User: The target is Inclusion body protein, and a small helical binder is being revised against it, with each variant built on the best design so far.
Target sequence: MMSKTINVHVTIDTIALAKAYSNPSKDFNNPTGIGHNFSYMIATSNTISGSGTGDLNFSAQVGDTVRFFGNSASNNFEDAILLYGIDRFGGVEVFSPFMSLTFTKNGVSPSNQNVLPAHIGSQQFWFYQSSVIIAGTENYKVVFAFYKRDENGNPILFGYFQWDPTITVTG
Starting binder: MTRVERFRKTVETIKSIEELERILAALQQAKRKMEESARQQGLENSEETIVNLKEIDQMIEIVKEVLARLRQ

In silico complex, binder last:
Amino acid sequence: MMSKTINVHVTIDTIALAKAYSNPSKDFNNPTGIGHNFSYMIATSNTISGSGTGDLNFSAQVGDTVRFFGNSASNNFEDAILLYGIDRFGGVEVFSPFMSLTFTKNGVSPSNQNVLPAHIGSQQFWFYQSSVIIAGTENYKVVFAFYKRDENGNPILFGYFQWDPTITVTG
Amino acid sequence: MTRVERFRKTVETIKSIEELERILAALQQAKRKMEESARQQGLENSEETIVNLKEIDQMIEIVKEVLARLRQ
């Protein structure tokens, strides 16, 4: 009852990233480590600092649910990214095992060229979800695949990437 | 070292019964949420669900073990 859900949205600037890393890893087990200046993270109402940066600091307590959503700056309409890991590499095991979840529920979309009234209809949503199970500091990696569009509009793998934000949960 | 082994090492350093009780409650809640989410999506039998729930169960037992020792 007292726990809250923290939704963390991750946006990747794929144009800047591709300019900076022209030959990224094609091995999903060995993603290319990147600087923190290509990712932009926001949480809902729980931000302490770093909103809109690759180093988001959000407040959480034991018992909270955390979700991670990821997309490109074009909302995957052009370049696309797909989060495929939220992986601890140091510190305390703050997160329980993440589960990838896919839900179908009514979403909101434009009904016509005027956008309003909204169309309310079935949409698919997916995210990683975990729980905060222990207080402490965890160093974790956000791991993603990056796809470019070919001349026919089909996504083609460009490479695998990761960067390493931190979370600190107080008791 | 596995997630469960790392978790055990961390939990064994905790001496506060109150803190361990909060961790246990959080794990039990995490288990219930995962079970409900899996049921809603028809994923009860997926390997991801089975492995994750087994891992959470192991973490729960570790916390109970440490609590039992501190309460002696």
């Amino acid at each position: 009852m007292m726990s809250k859900t923290i939704n963390v949205h991750v946006t990747i600037d794929t144009i800047a990233l591709a300019k900076a890393y022209s030959n990224p890893s094609k091995d999903f087990n060995n993603p290319t480590g990147i600087g923190h200046n290509f990712s932009y993270m926001i949480a809902t109402s729980n931000t302490i600092s770093g909103s809109g940066t690759g180093d988001l600091n959000f407040s959480a307590q034991v018992g909270d649910t955390v979700r991670f959503f990821g997309n490109s700056a074009s909302n995957n309409f052009e370049d696309a990214i797909l989060l495929y890991g939220i992986d601890r590499f140091g510190g305390v095991e703050v997160f329980s095992p993440f589960m990838s979840l896919t839900f179908t529920k009514n979403g909101v979309s434009p009904s016509n060229q005027n956008v309003l009234p909204a169309h309310i209809g079935s949409q698919q949503f997916w995210f990683y979800q975990s729980s905060v199970i222990i207080a402490g500091t965890e160093n974790y990696k956000v791991v993603f695949a990056f796809y470019k569009r070919d001349e026919n509009g089909n996504p083609i793998l460009f490479g695998y990437f990761q960067w390493d934000p931190t979370i600190t949960v107080t008791g | 070292m596995t997630r469960v082994e790392r978790f055990r090492k961390t939990v064994e350093t905790i001496k506060s019964i109150e803190e361990l009780e909060r961790i246990l409650a959080a794990l039990q809640q995490a288990k219930r949420k995962m079970e409900e989410s899996a049921r809603q999506q028809g994923l009860e039998n997926s390997e991801e669900t089975i492995v994750n729930l087994k891992e959470i169960d192991q973490m729960i037992e570790i916390v109970k073990e440490v609590l039992a020792r501190l309460r002696q």
All structures and effects here come from computation, with interface scoring standing in for any laboratory test. Start with the binder's helix 3. Give me a call on Asn52Gln: keep, cut, or indifferent?

Expert: Indifferent; predicted binding is about flat, so the starting design stays the current lead. Asn52 rests against the target's Pro97, and its side chain hydrogen-bonds to the backbone of the target's Phe98. Gln52 is modelled doing both. Elsewhere, the binder's Glu48 loses its hydrogen bonds to the target's Ser100, while the binder's Thr10 and Ser37 gain contacts with the target's Ile134 and Met99. A likely reason for the flat result is that glutamine carries the same amide group on a slightly longer chain.

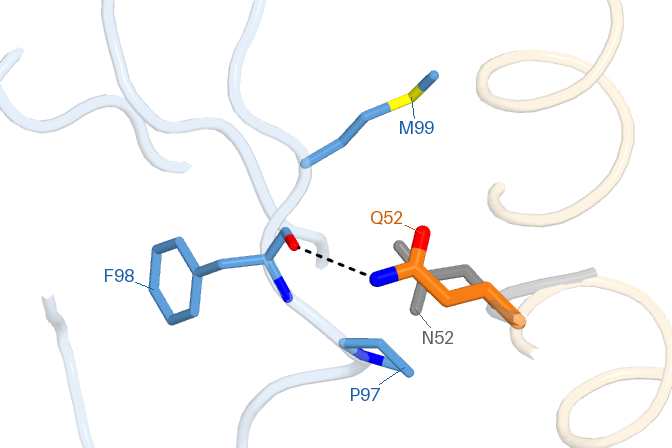
Asn52Gln in close-up, with the old side chain in gray, the new one in orange and the target's Pro97, Phe98 and Met99 in blue. In every panel, a dashed line is a polar contact in that particular model; a bond that most other predictions lack is treated as absent in the text.

User: Next is a triple variant: Phe7Met on helix 1, Met34Arg on helix 2 and Glu55Tyr on helix 3. Tell me if it compromises binding.

Expert: Yes, binding is predicted to be badly compromised, and the lead is unchanged. In the lead, Phe7 packs against the target's Ile133, Met34 against the target's Met99, and Glu55 only grazes the target's Pro97. For the variant, the model settles on no reliable placement, so there are no new contacts to read. One suspect is Arg34, which puts a charge where a greasy side chain had met the target's methionine. Still, three replacements arrived together, and the blame can't be divided.

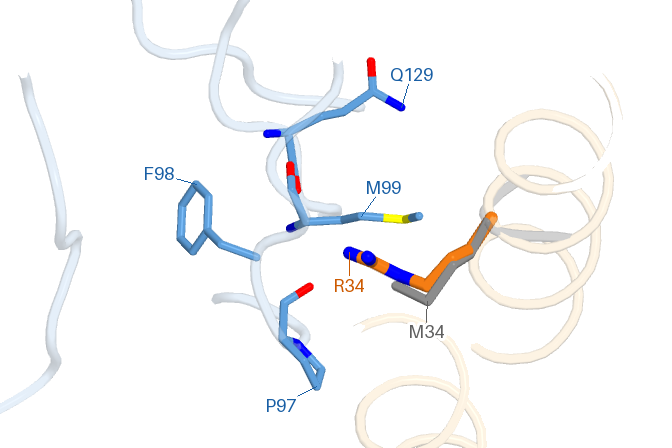
Met34Arg in close-up, laid onto the earlier design's pose, with the target's Pro97, Phe98, Met99 and Gln129.

User: Could Gln41Tyr, on helix 2, boost the binder's hold on the target?

Expert: No, it is predicted to weaken binding, by a plain margin, so Gln41 stays. That glutamine lies along the target strand formed by Leu101, Thr102 and Phe103, touching all three, and its side chain hydrogen-bonds to the backbone of Thr102. Tyr41 still touches Thr102 and Phe103, but it loses Leu101 and the hydrogen bond. The ring adds bulk without replacing that polar link, which probably explains the drop.

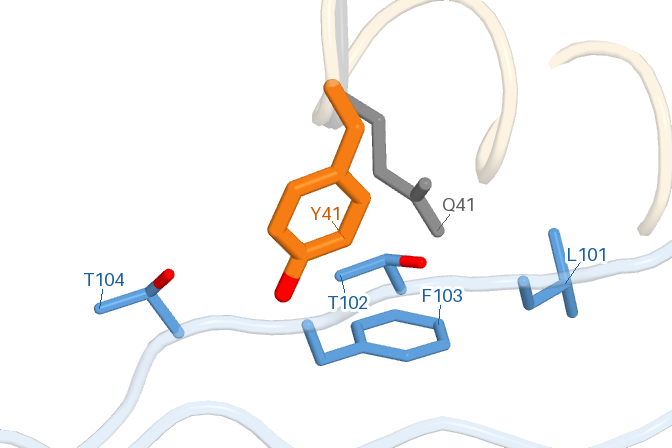
Gln41Tyr in close-up, with the target's Leu101, Thr102, Phe103 and Thr104.

User: Same position, different side chain: Gln41His. Should I expect it to boost binding?

Expert: No, expect a steep decline; the lead stands. The starting point is the same: Gln41 touching the target's Leu101, Thr102 and Phe103 and bonded to the backbone of Thr102. With His41 the prediction no longer gives a trustworthy pose, so its contacts can't be compared. Histidine is polar too, so polarity alone doesn't seem to be enough here. Its ring is shorter and stiffer than glutamine's chain, and may be unable to serve the same strand. This was a single replacement, so the predicted loss belongs to it.

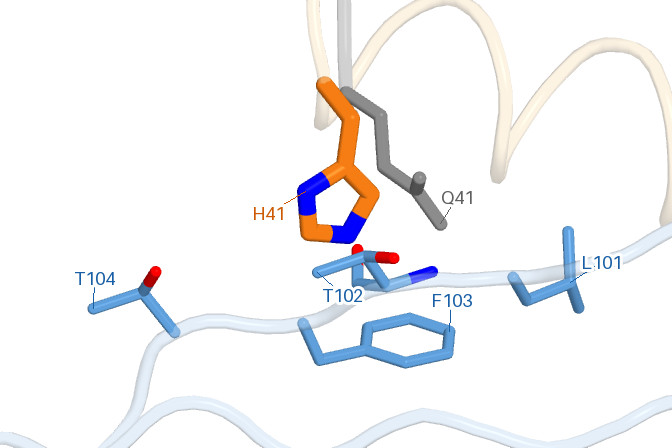
Gln41His in close-up, with the target's Leu101, Thr102, Phe103 and Thr104.

User: Now a pair: Arg3Asn on helix 1 with Glu55Leu on helix 3. Is it an upgrade over the current lead for binding?

Expert: No, it's a downgrade, and a large one by prediction. The lead keeps Arg3 and Glu55. Arg3 packs against the target's Glu93 and Pro97 and forms a salt bridge with Glu93; Glu55 has only a faint contact with Pro97. The variant yields no dependable pose. Asparagine is shorter and uncharged, so it can't pair with Glu93 as arginine does, which is a plausible cause. Leu55 came along with it, though, so its share is unknown.

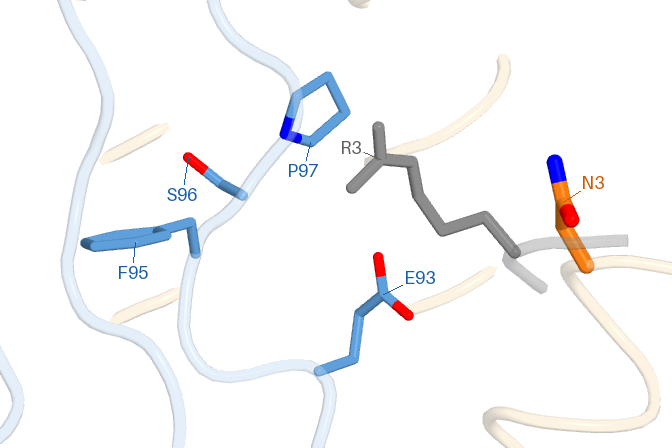
Arg3Asn in close-up, laid onto the earlier design's pose, with the target's Glu93, Phe95, Ser96 and Pro97.

User: Back to position 52, this time with a charge: Asn52Asp. Does the variant show enhanced affinity over the current lead?

Expert: Yes, predicted affinity is enhanced, and Asn52Asp is carried forward in the new lead. The contacts don't explain why. Asp52 still rests on the target's Pro97 but gives up the hydrogen bond to the backbone of Phe98, and the binder's Glu48 again loses its bonds to the target's Ser100. In return, Thr10 touches the target's Ile134, Met34 reaches Pro97 and Ser37 reaches Met99. Those are modest gains against visible losses, so the improvement is best taken as a computed result without a clear cause.

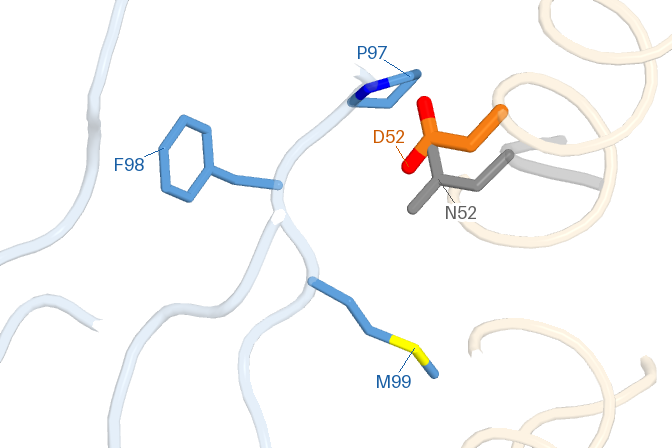
Asn52Asp in close-up, with the target's Pro97, Phe98 and Met99.

User: Staying on helix 3, give me a call on Glu55Tyr + Ile56Lys: keep, cut, or indifferent?

Expert: Cut; binding is predicted to worsen greatly. In the lead, Ile56 packs against the target's Pro97, while Glu55 barely reaches that same proline. With both replaced, the model finds no pose it can stand behind. Lys56 swaps a greasy side chain for a charged one next to a proline, a poor match that may account for much of the loss. Tyr55 could contribute as well, and nothing here separates the two.

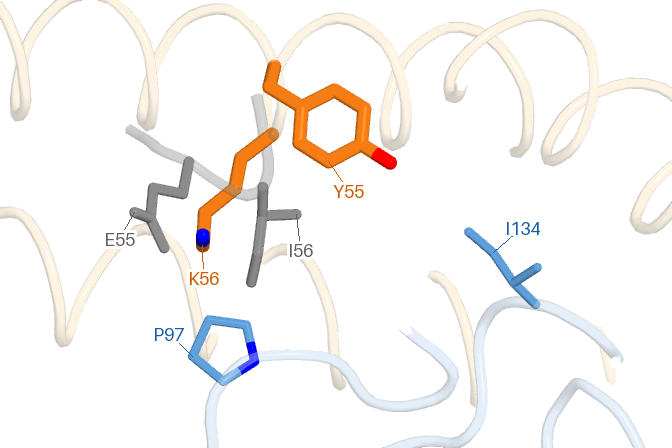
Glu55Tyr + Ile56Lys in close-up, with the target's Pro97 and Ile134.

User: On helix 2, take Met34Tyr + Ser37Gly. Tell me if the pair compromises binding.

Expert: It doesn't; it is predicted to strengthen it, and both replacements join the lead. Met34 had been touching the target's Pro97, and Tyr34 now packs against the target's Met99. Ser37 had packed on Met99 and Leu101, where Gly37, lacking a side chain, leaves only traces of contact. Nearby, the binder's Gln40 gains Phe103, and Gln41 gains a side-chain hydrogen bond to the backbone of Ser100 while losing its packing on Thr102. A broad aromatic ring against Met99 is a reasonable source of the gain, but the two changes can't be scored apart.

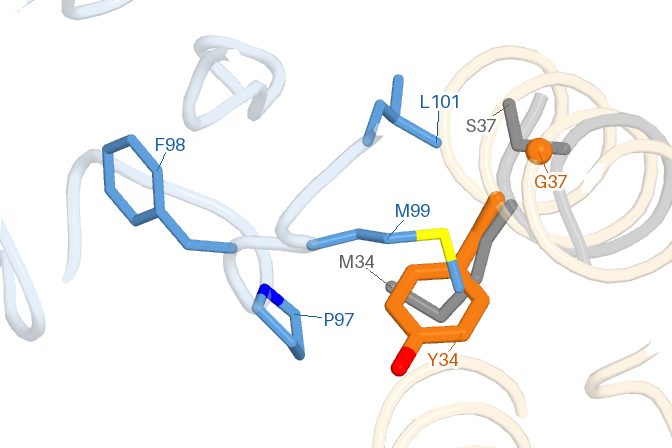
Met34Tyr + Ser37Gly in close-up, with the target's Pro97, Phe98, Met99 and Leu101.

User: Also on helix 2, could Lys33Phe boost the binder's hold on the target?

Expert: Yes, it likely boosts binding, and Phe33 enters the lead. Lys33 had made a hydrogen bond to the target's Thr65. Phe33 gives that up for light contact with Thr65, Gln129 and Ser131, and the binder's Ile23 now also packs on the target's Ile133. Trading a charged side chain for a greasy one may cost less when the surface is covered, but the new contacts are thin, so that is a tentative reading.

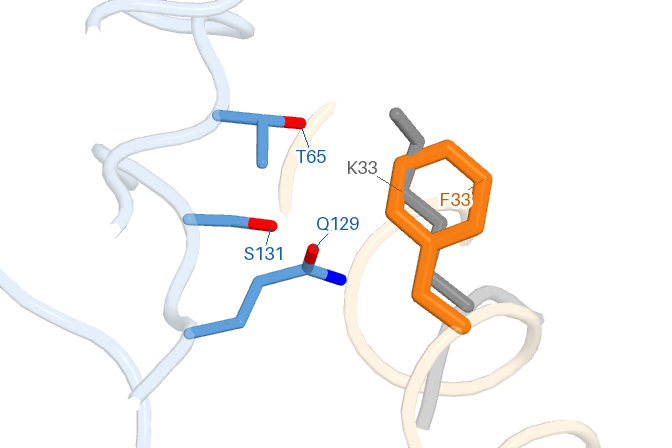
Lys33Phe in close-up, with the target's Thr65, Gln129 and Ser131.

User: Three on helix 2 at once: Ala26Trp, Phe33Tyr and Gln40Leu. Should I expect them to boost binding?

Expert: No, expect a sharp decline; none is carried forward. In the lead, Ala26 sits against the target's Ile133, Phe33 lightly touches Thr65, Gln129 and Ser131, and Gln40 packs on Phe103. The variant has no reliable modelled pose. Trp26 is the most drastic change in size, placing a very large side chain where a tiny one had fitted against the target, so a clash is a fair guess. The other two replacements can't be cleared of blame.

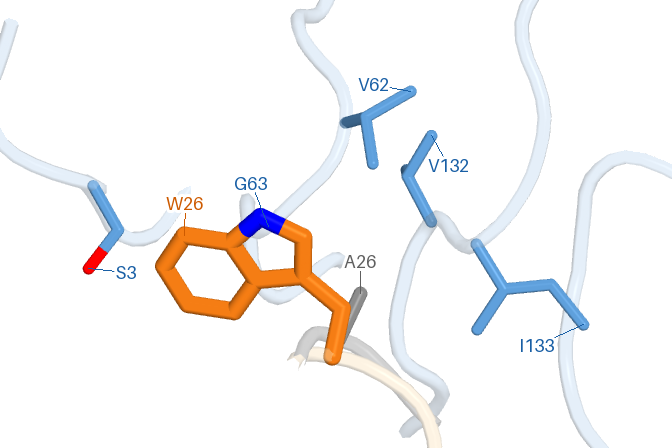
Ala26Trp in close-up, with the target's Ser3, Val62, Gly63, Val132 and Ile133.

User: A small trim on helix 1: Val11Ala. Is it an upgrade over the current lead for binding?

Expert: No, it's a sideways move by prediction, and the lead keeps Val11 for now. Val11 only just touches the target's Ile134, and Ala11 does the same. With so little contact to begin with, removing two methyl groups probably has little to disturb.

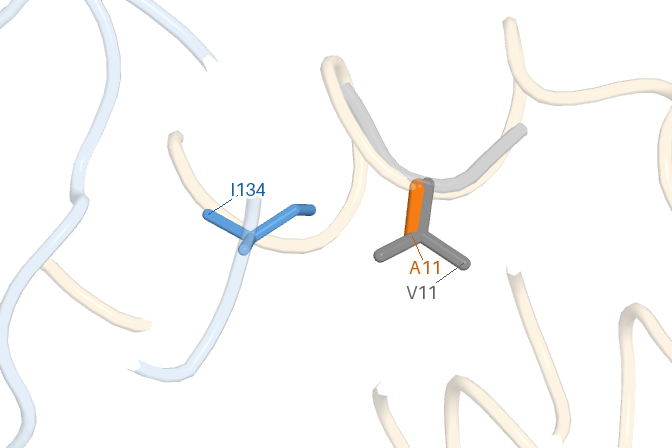
Val11Ala in close-up, with the target's Ile134.

User: Position 52 again, now from the aspartate in the lead: Asp52Ser. Does the variant show enhanced affinity over the current lead?

Expert: No, predicted affinity is comparable, so Asp52 stays. Both side chains pack on the target's Pro97, and with Ser52 the binder's Gln41 regains contact with the target's Thr102. Serine is small and polar but uncharged, which suggests that a negative charge isn't essential at this spot.

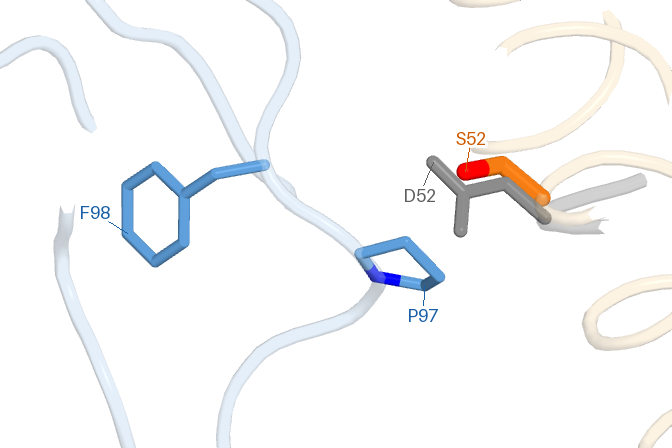
Asp52Ser in close-up, with the target's Pro97 and Phe98.

User: Give me a call on Phe33Ala + Ile56Thr, one on helix 2 and one on helix 3: keep, cut, or indifferent?

Expert: Cut; binding is predicted to worsen, plainly though not drastically. Phe33 had light contact with the target's Thr65, Gln129 and Ser131, and Ala33 keeps only a trace on Gln129. Ile56 had packed on Pro97, which Thr56 scarcely meets. Both replacements shrink greasy surface, which fits the loss, but their separate shares are unknown. The lead keeps Phe33 and Ile56.

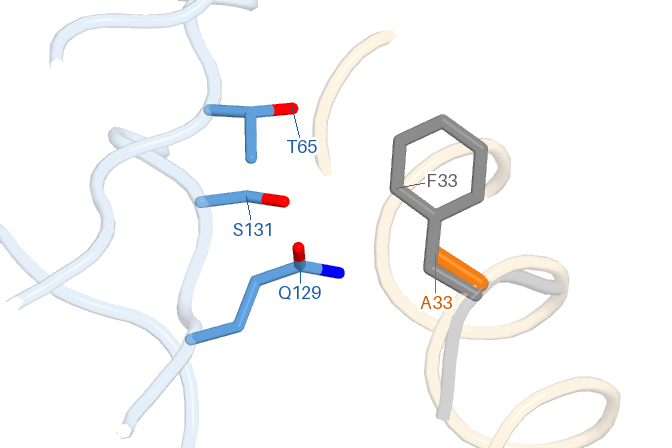
Phe33Ala in close-up, with the target's Thr65, Gln129 and Ser131.

User: Val11Ala returns with company: Ile23Thr on helix 2 and Glu55Asp on helix 3. Tell me if this triple compromises binding.

Expert: It doesn't; binding is predicted to improve, and all three are carried forward. Ile23 had packed on the target's Ile133 and Ile134. Thr23 keeps both contacts and adds a side-chain hydrogen bond to the backbone of Ile133, a likely contributor. Ala11 still just touches Ile134, Asp55 has no steady contact with the target, and Arg3 loses its salt bridge with Glu93 while still packing there. Val11Ala alone was flat against this same lead, so the gain probably depends on the other two, though they were not tested apart.

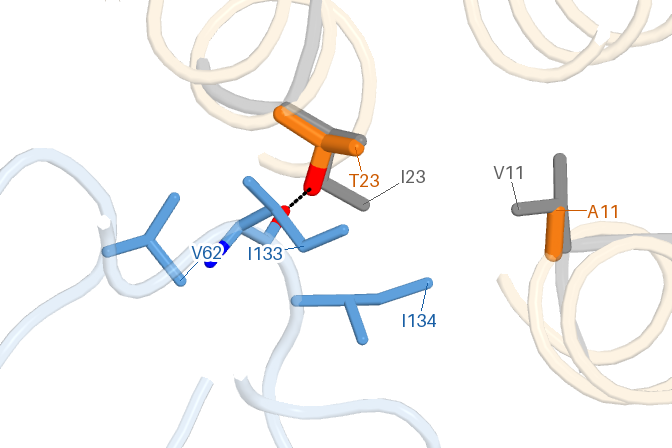
Val11Ala + Ile23Thr in close-up, with the target's Val62, Ile133 and Ile134.

User: On helix 1, could Phe7Leu boost the binder's hold on the target?

Expert: No, binding likely stays level, and Phe7 remains in the lead. Phe7 packs on the target's Ile133 and Ile134; Leu7 keeps only Ile134, and the binder's Arg6 loses its packing on the target's Glu93. Leucine is smaller but still greasy, which may be enough to hold the predicted level here.

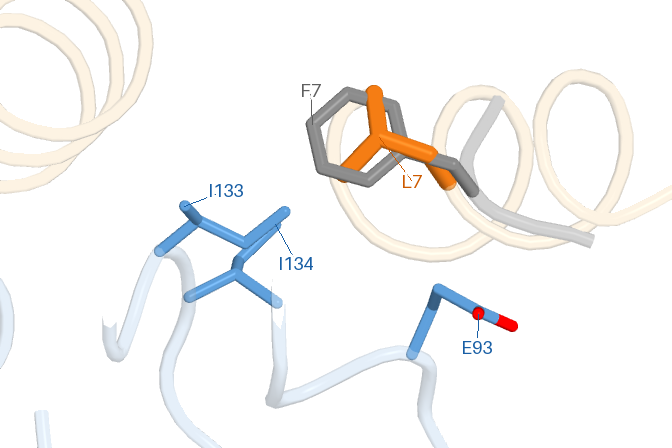
Phe7Leu in close-up, with the target's Glu93, Ile133 and Ile134.

User: Then Arg3Asn + Tyr34Thr, on helices 1 and 2. Should I expect the pair to boost binding?

Expert: No, expect a severe decline; the lead keeps Arg3 and Tyr34. Arg3 packs on the target's Glu93 and Pro97, and Asn3 holds only Glu93. Thr34 still touches Met99, as Tyr34 did. Around them, Arg6 loses its packing on the target's Arg88 and Thr23 loses Ile133, while Phe7 picks up Glu93. Both new side chains are smaller and offer less surface, which may explain the direction, but the listed contacts look too mild for so large a predicted drop, and the two changes can't be separated.

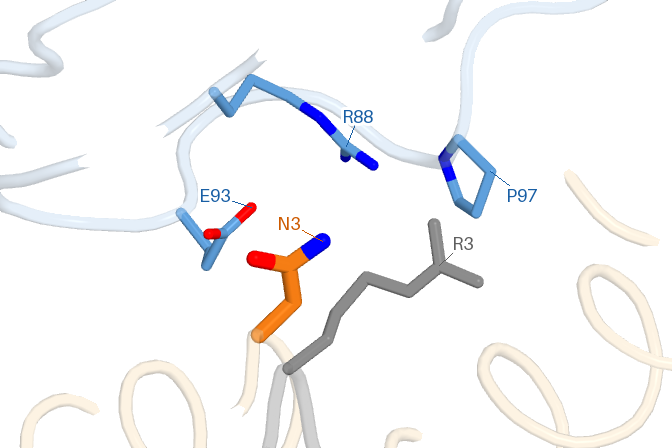
Arg3Asn in close-up, with the target's Arg88, Glu93 and Pro97.

User: Which design comes out best, and what does it carry?

Expert: The best is the lead that came out of the Val11Ala + Ile23Thr + Glu55Asp variant. It also carries Lys33Phe, Met34Tyr, Ser37Gly and Asn52Asp, and it is predicted to bind far better than the starting design.
Final binder: MTRVERFRKTAETIKSIEELERTLAALQQAKRFYEEGARQQGLENSEETIVDLKDIDQMIEIVKEVLARLRQ

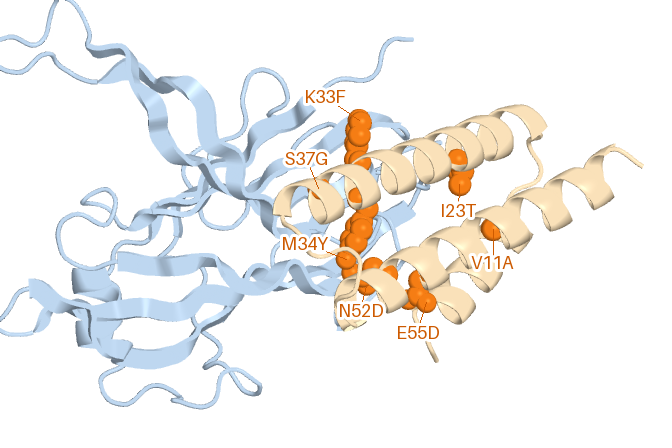
The whole final complex, with the target in pale blue, the binder in pale orange and the side chains that differ from the start as orange spheres.

User: So what does this target want from a binder?

Expert: The predictions favor matching each patch of the target with its own kind of side chain.

Along the target's strand from Ser100 to Thr102, they favor glutamine at binder position 41, where its side chain can bond to the backbone. This is the clearest lesson, since tyrosine and histidine were each tried alone and both fell short.

Around the target's Ile133 and Ile134, they favor modest, mostly greasy side chains: Phe7 or Leu7, a small Ala26, and Leu27, which was never varied. Thr23 adds a backbone bond there. Position 11 tolerates valine or alanine. Tryptophan at 26 is best avoided, though it failed only in company.

Near the target's Met99, Tyr34 is favored, with Gly37 beside it; arginine and threonine at 34 appeared only in combinations that did poorly. At 33, phenylalanine is predicted to outdo lysine, and replacing it with alanine or tyrosine coincided with losses, again alongside other changes.

At the target's Pro97, Ile56 looks worth keeping, since lysine and threonine there both came with declines. Position 52 is forgiving: aspartate is predicted to beat asparagine, but serine matches aspartate. At 55, aspartate sat in an improved variant, while tyrosine and leucine sat only in failed ones.

Finally, the target's Glu93 seems to favor positive charge nearby. Arg6 makes a salt bridge with it in the final model, despite lying close to the target's Arg88, and Arg3 packs against it. Both variants that turned Arg3 into asparagine fell sharply, each with a partner change, so keeping that arginine is the safer choice.